# Reshaping a nanobody against a Nitratifractor DUF309 protein

Let's begin with the surface our nanobody covered: a mostly helical patch on a DUF309 domain-containing protein from Nitratifractor, where leucines and aromatic rings lay among serines and charged side chains.

The target sequence: MPRENEDLDGALRAFCHCLSRGEFFEAHEVLEEAWHPLRRRNDPLASPVKGLINAAIAFEHLRRKRPKSRRVAAMAMEGYLKRIRREKRLDAAYELVESLRRSWEI

The starting nanobody: QVQLQESGGGLVQAGGSLRLSCATSTHIGDQFLMAWFRQAPGKEREFVAVLMVIIGSTDYANSVKNRFTISRDNAKNTVYLQMNSLKPEDTAVYYCAAASVAGRPRYPESYDNWGQGTQVTVSS

Predicted structure:
């Protein structure tokens, strides 16, 4: 199964690339594609990866600046916060998400 | 490969201000992250501030939040660190750093180019 680990790591790099560019919708899409196989096989990483997807969704709501955007974003962000797990493979994504949370005050 | 040159360091009394400059040899937009780190004698290099270049977001170490501001001037290919309300604890060599790929903004290993540093000394 060597491609599965490379697929997740590649998806995490693309996720960070998208976050750094403000491409939050695409960030959620690339990680969601890698998430489905994790969920299907009950991989322990499925939960924290879903958390990162939720963070991208939260930032996308904030970017759109619609009525109630902060409330909807806060709900998605709770999905991220409750799924945080220590995992070195996710460190870059976590640190970038946390930097964005501080910048956007969410 | 980008080259970084810091300037603006010096000696200042506590409560004073300094502005550091980081001149880059290429357009700032070629980078994902531009950051300032600092290192006091006998201590590890410490994160100060980061500009996430494309999106324009910034982040700060807690110890400098609301006193320091990272900014840029695209026309001059220069990143700045405005340092206000300086304290003796801010005494350090300040380094400008750039990352050509997305990475961990607060982590020195994410940065693939570094300046030579500029000394900031804050007297009591």
């Amino acid at each position: 199964m060597p491609r599965e680990n490379e697929d997740l790591d590649g998806a995490l790099r693309a996720f960070c690339h998208c976050l750094s560019r403000g491409e939050f919708f695409e960030a959620h899409e690339v990680l969601e594609e890698a998430w489905h196989p994790l969920r299907r096989r009950n991989d322990p990483l499925a939960s924290p990866v879903k958390g990162l997807i939720n963070a991208a969704i939260a930032f996308e709501h904030l970017r759109r600046k619609r009525p109630k955007s902060r409330r909807v974003a806060a709900m998605a962000m709770e999905g991220y916060l409750k799924r945080i797990r220590r995992e070195k493979r996710l460190d870059a994504a976590y640190e970038l998400v946390e930097s964005l949370r501080r910048s956007w005050e969410i | 490969q980008v080259q970084l040159q810091e300037s603006g360091g010096g000696l200042v009394q506590a409560g004073g201000s300094l502005r550091l400059s980081c001149a880059t040899s290429t357009h700032i937009g070629d980078q994902f992250l531009m950051a300032w780190f600092r290192q006091a004698p006998g201590k590890e290099r410490e994160f100060v501030a980061v500009l996430m270049v494309i999106i324009g977001s910034t982040d700060y170490a807690n110890s400098v939040k609301n006193r320091f501001t990272i900014s840029r001037d695209n026309a001059k290919n220069t990143v700045y660190l405005q340092m206000n309300s300086l304290k003796p604890e801010d005494t350090a060599v300040y380094y400008c750093a750039a990352a050509s790929v997305a990475g961990r903004p607060r982590y020195p290993e994410s940065y693939d180019n570094w300046g030579q540093g500029t000394q900031v000394t804050v007297s009591s």

Numbering runs sequentially along each chain, without an antibody scheme. At the outset, the binder's CDR1 lay against target His17 and Ser20. CDR2 reached from target Arg21 and Phe24 across to Ser99 and Trp104, while CDR3 covered target Cys16 and the stretch from Asp91 to Leu96.

Every structure and binding effect here was computed, and none was measured. Each variant was compared with its parent, the best design up to that point.

## Ala102Asp/Arg104His

Ala102Asp/Arg104His, in CDR3, greatly underperformed in silico and could not be placed reliably. In the parent, Ala102 rested on target Cys16, and Arg104 formed a salt bridge with target Glu95. Adding negative charge and removing positive charge may have suited this acidic region poorly.

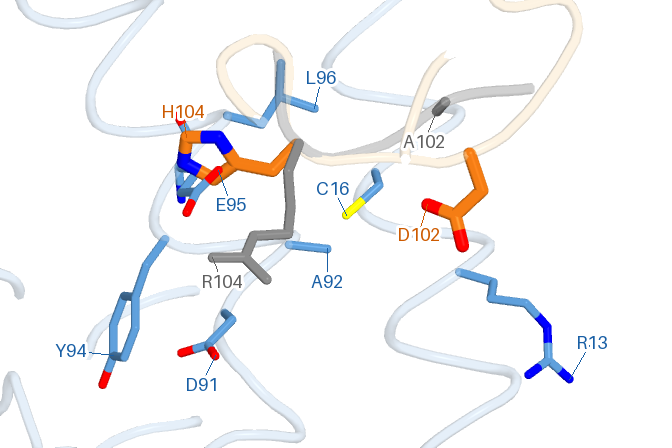
Ala102Asp/Arg104His on the parent's pose, with old side chains gray, new ones orange, and target residues, including Cys16 and Glu95, blue. Here and below, any dashes link polar atoms that lie close in one sampled model; the discussion ignores those that don't recur across predictions.

## Phe32Leu

Phe32Leu, in CDR1, outperformed the parent by a wide margin in silico. The ring had lain against target His17 and Ser20, whereas leucine met target Arg21. Binder Ile55 also gained Arg21 while leaving target Phe24. Perhaps the smaller hydrophobic group let the loops settle differently. This variant became the parent.

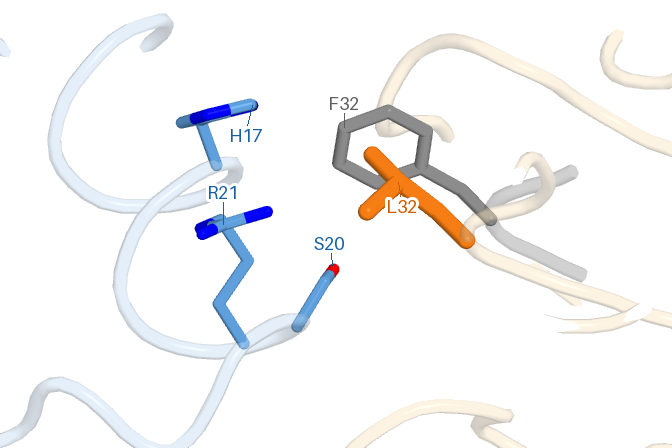
Phe32Leu beside target His17, Ser20 and Arg21.

## Thr58Ser

Thr58Ser, in CDR2, ran about level with the parent in silico and was not kept. A backbone hydrogen bond to target Ser103 faded to a glancing contact. New packing, of binder Met52 against target Leu96 and binder Ile55 against target Ser20, may have compensated.

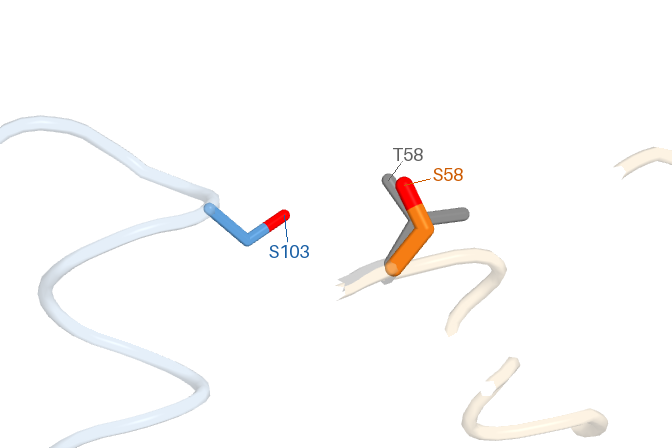
Thr58Ser beside target Ser103.

## Ser57Asn/Asp59Lys

With Ser57Asn/Asp59Lys, the design underperformed severely in silico and had no dependable pose. Binder Ser57 had hydrogen-bonded to target Trp104, while Asp59 had a hydrogen bond to target Ser99 and a salt bridge to target Arg102. Lysine could have repelled that arginine, though the changes weren't separated.

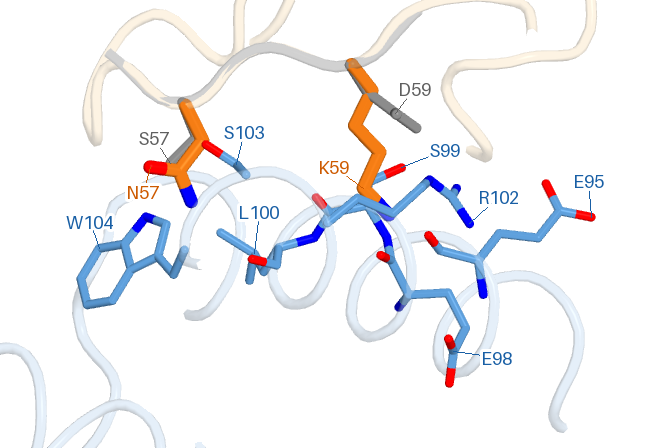
Ser57Asn/Asp59Lys on the parent's pose, near target Ser99, Arg102 and Trp104.

## Arg104Asn

Arg104Asn roughly matched the parent in silico, so the parent stayed. Asparagine still touched target Ala92 and Glu95 but could not form the salt bridge. Binder Arg106 paired with Glu95 instead, which may explain the tolerance.

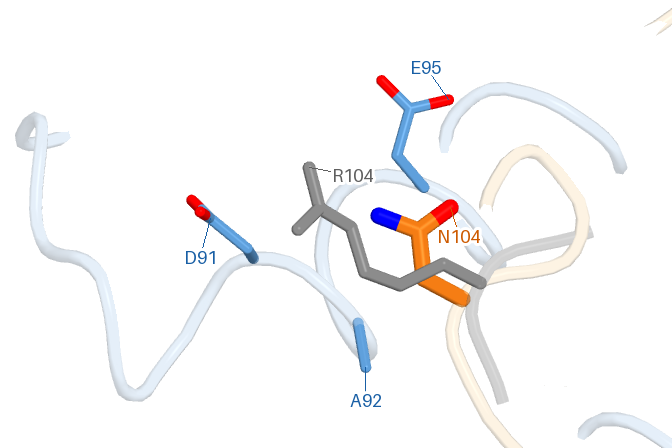
Arg104Asn with target Asp91, Ala92 and Glu95.

## Ser57Thr/Arg106Tyr

Ser57Thr/Arg106Tyr underperformed heavily in silico, leaving its placement uncertain. It added a methyl group to the serine that had bonded to target Trp104, and replaced a positive charge near target Arg102 with an aromatic ring. We can't assign the loss to either change.

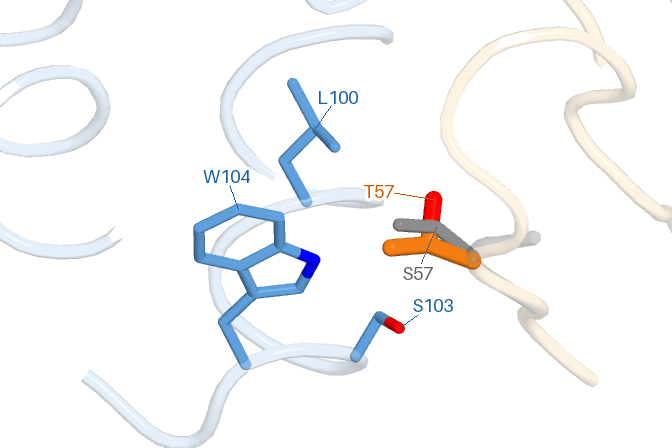
Ser57Thr on the parent's pose, near target Leu100, Ser103 and Trp104.

## Met52His/Pro105Lys

In silico, Met52His/Pro105Lys fell far below the parent, with no convincing pose. Binder Met52 had covered target Leu100, and Pro105 had rested against target Glu95 and Leu96. More polar replacements plausibly suited those leucines poorly, and losing proline may have loosened CDR3.

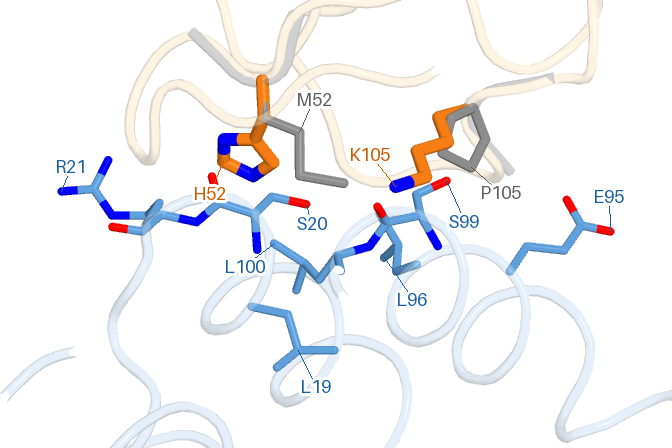
Met52His/Pro105Lys on the parent's pose, near target Glu95, Leu96 and Leu100.

## Ala102Arg/Arg106Ser

Ala102Arg/Arg106Ser sharply underperformed in silico and lacked a reliable placement. A long, charged side chain replaced the alanine against target Cys16, while the binder's arginine near target Arg102 disappeared. Crowding at Cys16 was one possible cause.

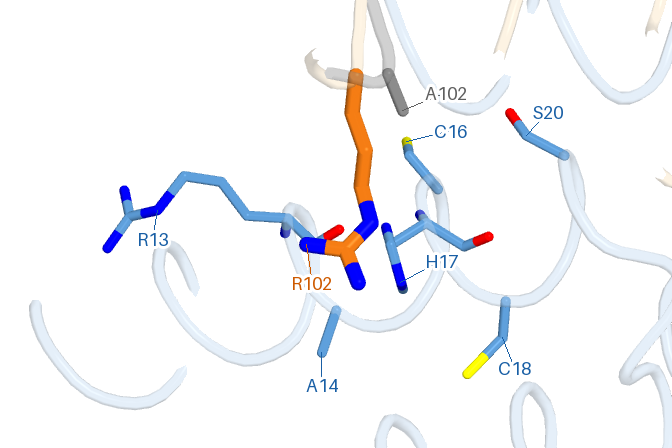
Ala102Arg on the parent's pose, near target Arg13, Cys16 and His17.

## Ala102Ile/Pro105Ser

The CDR3 pair Ala102Ile/Pro105Ser greatly underperformed in silico, and its pose was doubtful. Isoleucine brought bulk where alanine had met target Cys16, and serine removed the ring against target Glu95 and Leu96. Either could have disturbed the loop's fit.

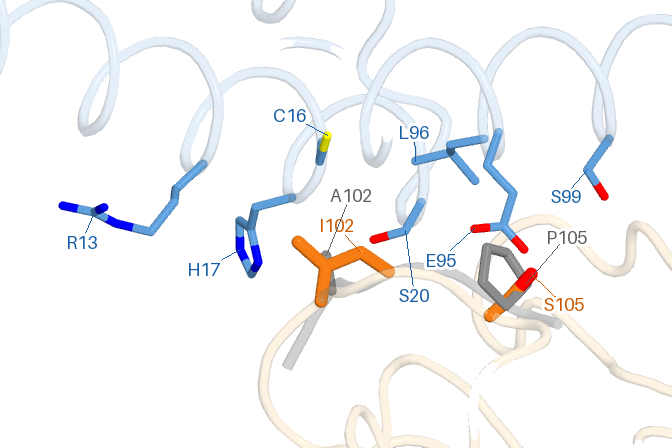
Ala102Ile/Pro105Ser with target Cys16, His17, Glu95 and Leu96.

## Ser57Gly

Ser57Gly underperformed in silico and was set aside. The hydrogen bond to target Trp104 vanished, and glycine only brushed target Ser103. New contacts, including binder Ile55 against target Leu100, apparently did not repay the loss in this parent.

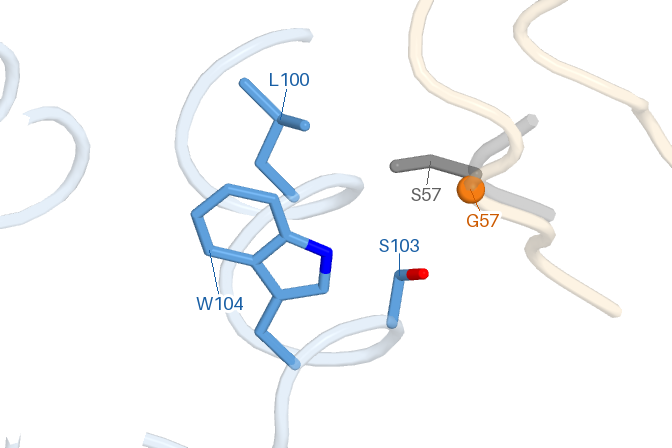
Ser57Gly with target Leu100, Ser103 and Trp104.

## Arg106Asn

On its own, Arg106Asn underperformed by a large margin in silico, with no trustworthy pose. You might have expected that removing a positive charge near target Arg102 would relieve repulsion. The contacts did not explain this result.

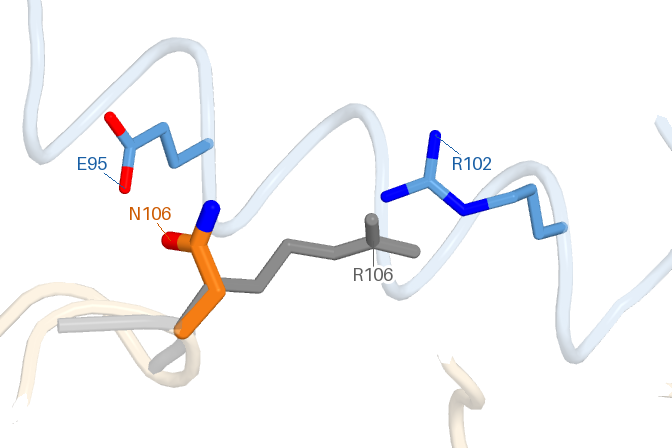
Arg106Asn on the parent's pose, near target Glu95 and Arg102.

## Asp59Glu

Asp59Glu underperformed severely in silico and could not be positioned with confidence. Notice that the charge stayed and the side chain grew by just one methylene. The bonds to target Ser99 and Arg102 probably depended on aspartate's shorter reach.

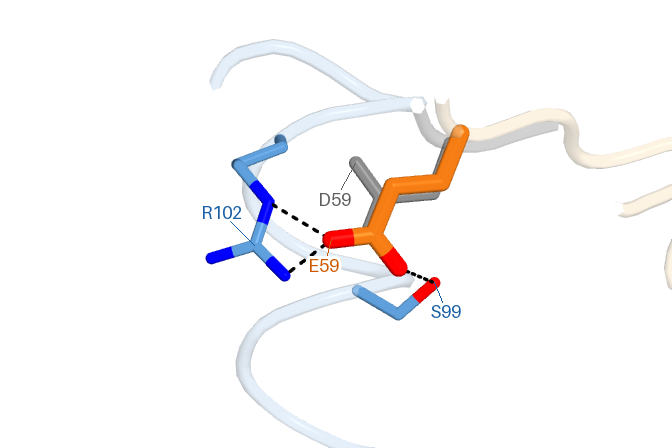
Asp59Glu beside target Ser99 and Arg102.

## Asp59Ser/Pro105Tyr

Asp59Ser/Pro105Tyr trailed far behind the parent in silico, its pose unresolved. Serine could not replace the salt bridge to target Arg102, and tyrosine may have been too large for proline's place against target Glu95 and Leu96.

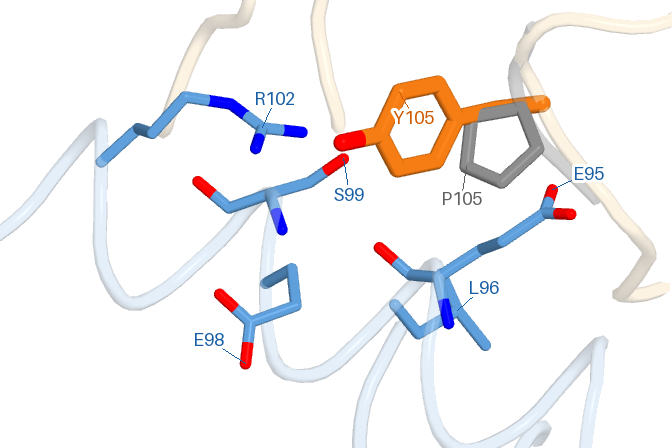
Pro105Tyr on the parent's pose, near target Glu95, Leu96 and Ser99.

## Ile55Met/Asp59Phe

Together, Ile55Met/Asp59Phe heavily underperformed in silico and gave no credible placement. A flexible chain replaced the branched one against target Arg21, and a nonpolar ring replaced the carboxylate facing target Ser99 and Arg102. Losing those polar bonds was a plausible, though unisolated, cause.

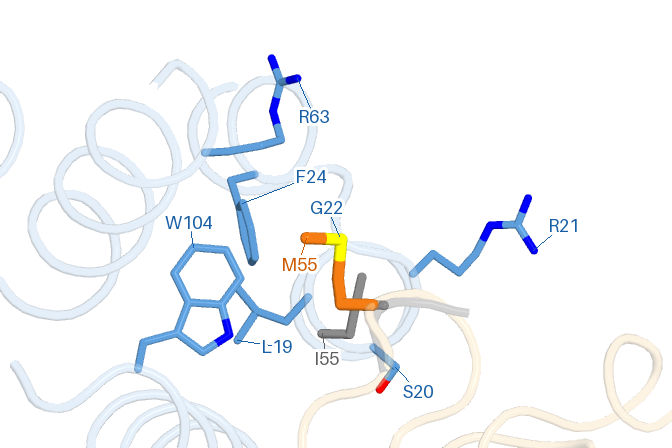
Ile55Met on the parent's pose, near target Arg21, Gly22 and Phe24.

## Ile55Val/Tyr107Arg

Ile55Val/Tyr107Arg outperformed the parent in silico. Where isoleucine had met target Arg21, the smaller valine nestled against target Ser20 and Gly22. In CDR3, tyrosine had leaned on target Glu95, which the new arginine only grazed. A closer CDR2 fit or added positive charge near that acid could have helped. Both changes were carried forward alongside Leu32.

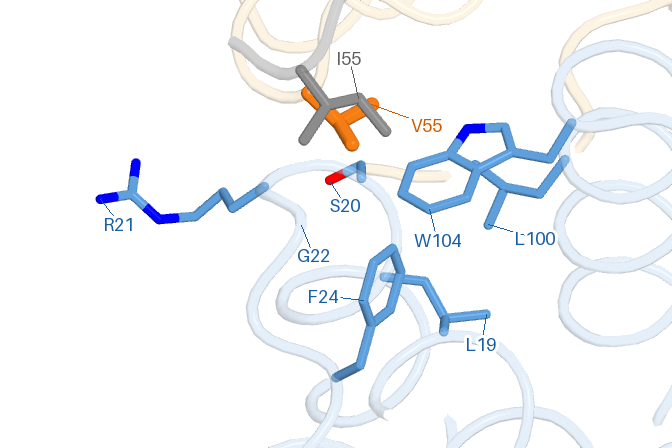
Ile55Val with target Ser20, Arg21, Gly22 and Phe24.

## Val55Leu

Val55Leu greatly underperformed the new parent in silico. Valine had sat against target Ser20 and Gly22, but leucine appeared on another patch, touching target Ile84 and Glu98 with a backbone hydrogen bond to Arg86. The original niche may not have accommodated leucine's shape.

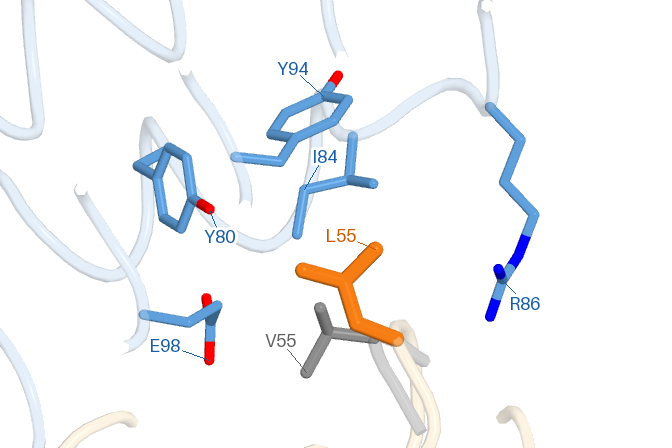
Val55Leu near target Ile84, Arg86 and Glu98, with the parent laid onto the new pose.

## Leu32Phe/Val101Lys

For Leu32Phe/Val101Lys, the result was steep underperformance in silico and a different pose. Binder Leu32 had contacted target His17 and Arg21, whereas phenylalanine merely skimmed target Ile84, Arg85 and Arg86. Binder position 101 had no persistent contact before or after. This fitted the earlier preference for leucine, though lysine may have contributed.

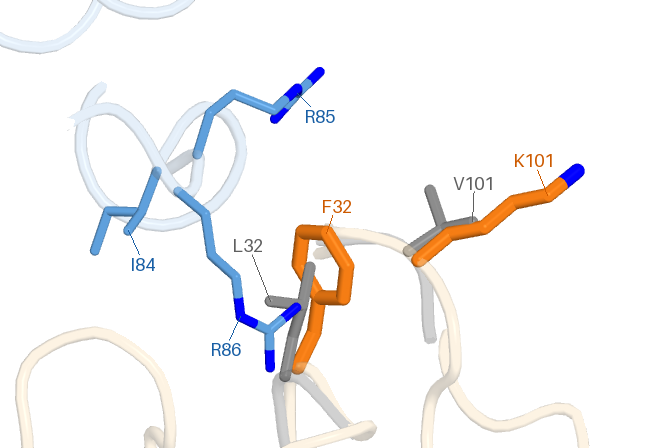
Leu32Phe/Val101Lys with target Ile84, Arg85 and Arg86, the parent laid onto the new pose.

## Arg106Ser

Arg106Ser sharply underperformed in silico, leaving no dependable pose. Again, the binder arginine's proximity to target Arg102 offered no explanation. It might have supported the loop's shape or its attraction to the target's nearby acids.

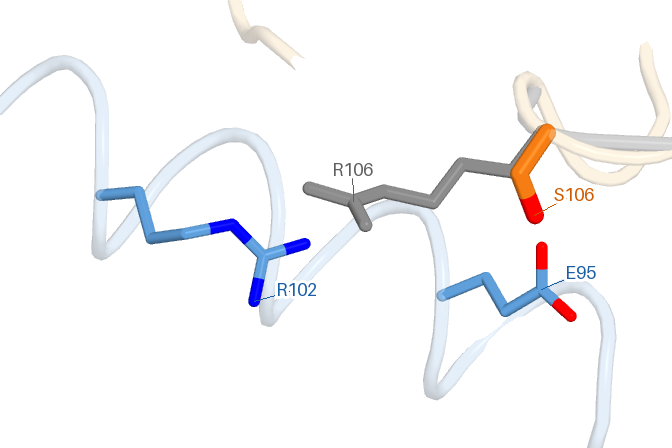
Arg106Ser on the parent's pose, near target Glu95 and Arg102.

## Ser57Gly with Val55 and Arg107 present

Ser57Gly outperformed this parent in silico and was kept. As before, glycine gave up the hydrogen bond to target Trp104 and scarcely reached Ser103. Here, binder Val55 gained a backbone-to-backbone hydrogen bond with target Ser20 and packing against Leu100, while binder Leu32 moved from target Arg21 to Ser20. Glycine's flexibility may have let a valine-bearing loop settle in a way the isoleucine version could not.

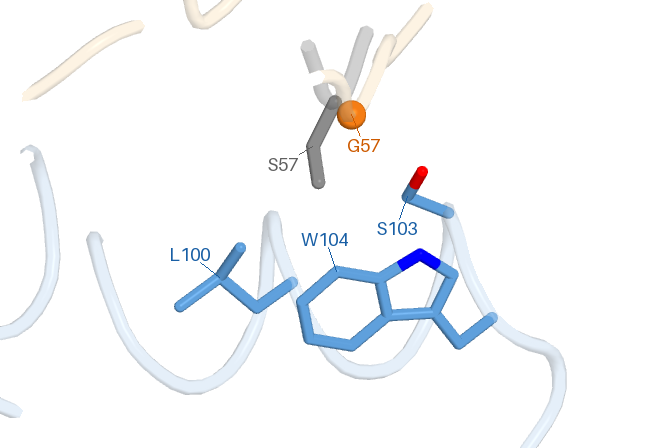
Ser57Gly beside target Leu100, Ser103 and Trp104.

## Phe32Leu/Ile55Val/Ser57Gly/Tyr107Arg

The best design overall carried Phe32Leu/Ile55Val/Ser57Gly/Tyr107Arg. It far outperformed the starting nanobody in silico, with a confidently predicted interface.

Its sequence: QVQLQESGGGLVQAGGSLRLSCATSTHIGDQLLMAWFRQAPGKEREFVAVLMVIVGGTDYANSVKNRFTISRDNAKNTVYLQMNSLKPEDTAVYYCAAASVAGRPRRPESYDNWGQGTQVTVSS

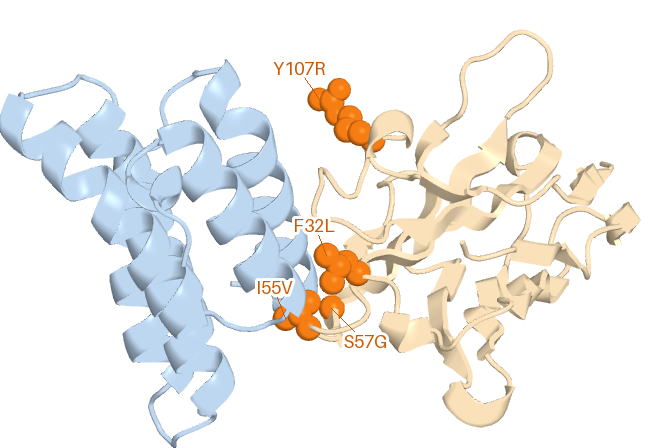
The final complex, with the target pale blue, the binder pale orange and the changed side chains as orange spheres.

So what did this target want from a binder? Around target Ser20, the predictions favored modest hydrophobic side chains: leucine at binder position 32 and valine at 55, the latter also reaching target Gly22, Phe24, Leu100 and Trp104. Glycine at binder position 57 was favored only once Val55 and Arg107 were present.

Facing target Ser99 and Arg102, they favored aspartate at binder position 59, where even glutamate fared poorly. Binder Met52, Ala102 and Pro105 supplied nonpolar contacts with target Leu100, Cys16 and Leu96 respectively, although their replacements were only tested in paired changes.

Near target Asp91 and Glu95, the predictions favored an arginine-rich CDR3. Binder Arg104 and Arg107 formed salt bridges there in the final model, though position 104 had tolerated asparagine.

The changes to avoid, by these predictions, were replacing binder Asp59, putting phenylalanine at 32 or leucine at 55, and removing Arg106, however unfavorable its neighboring positive charge looked.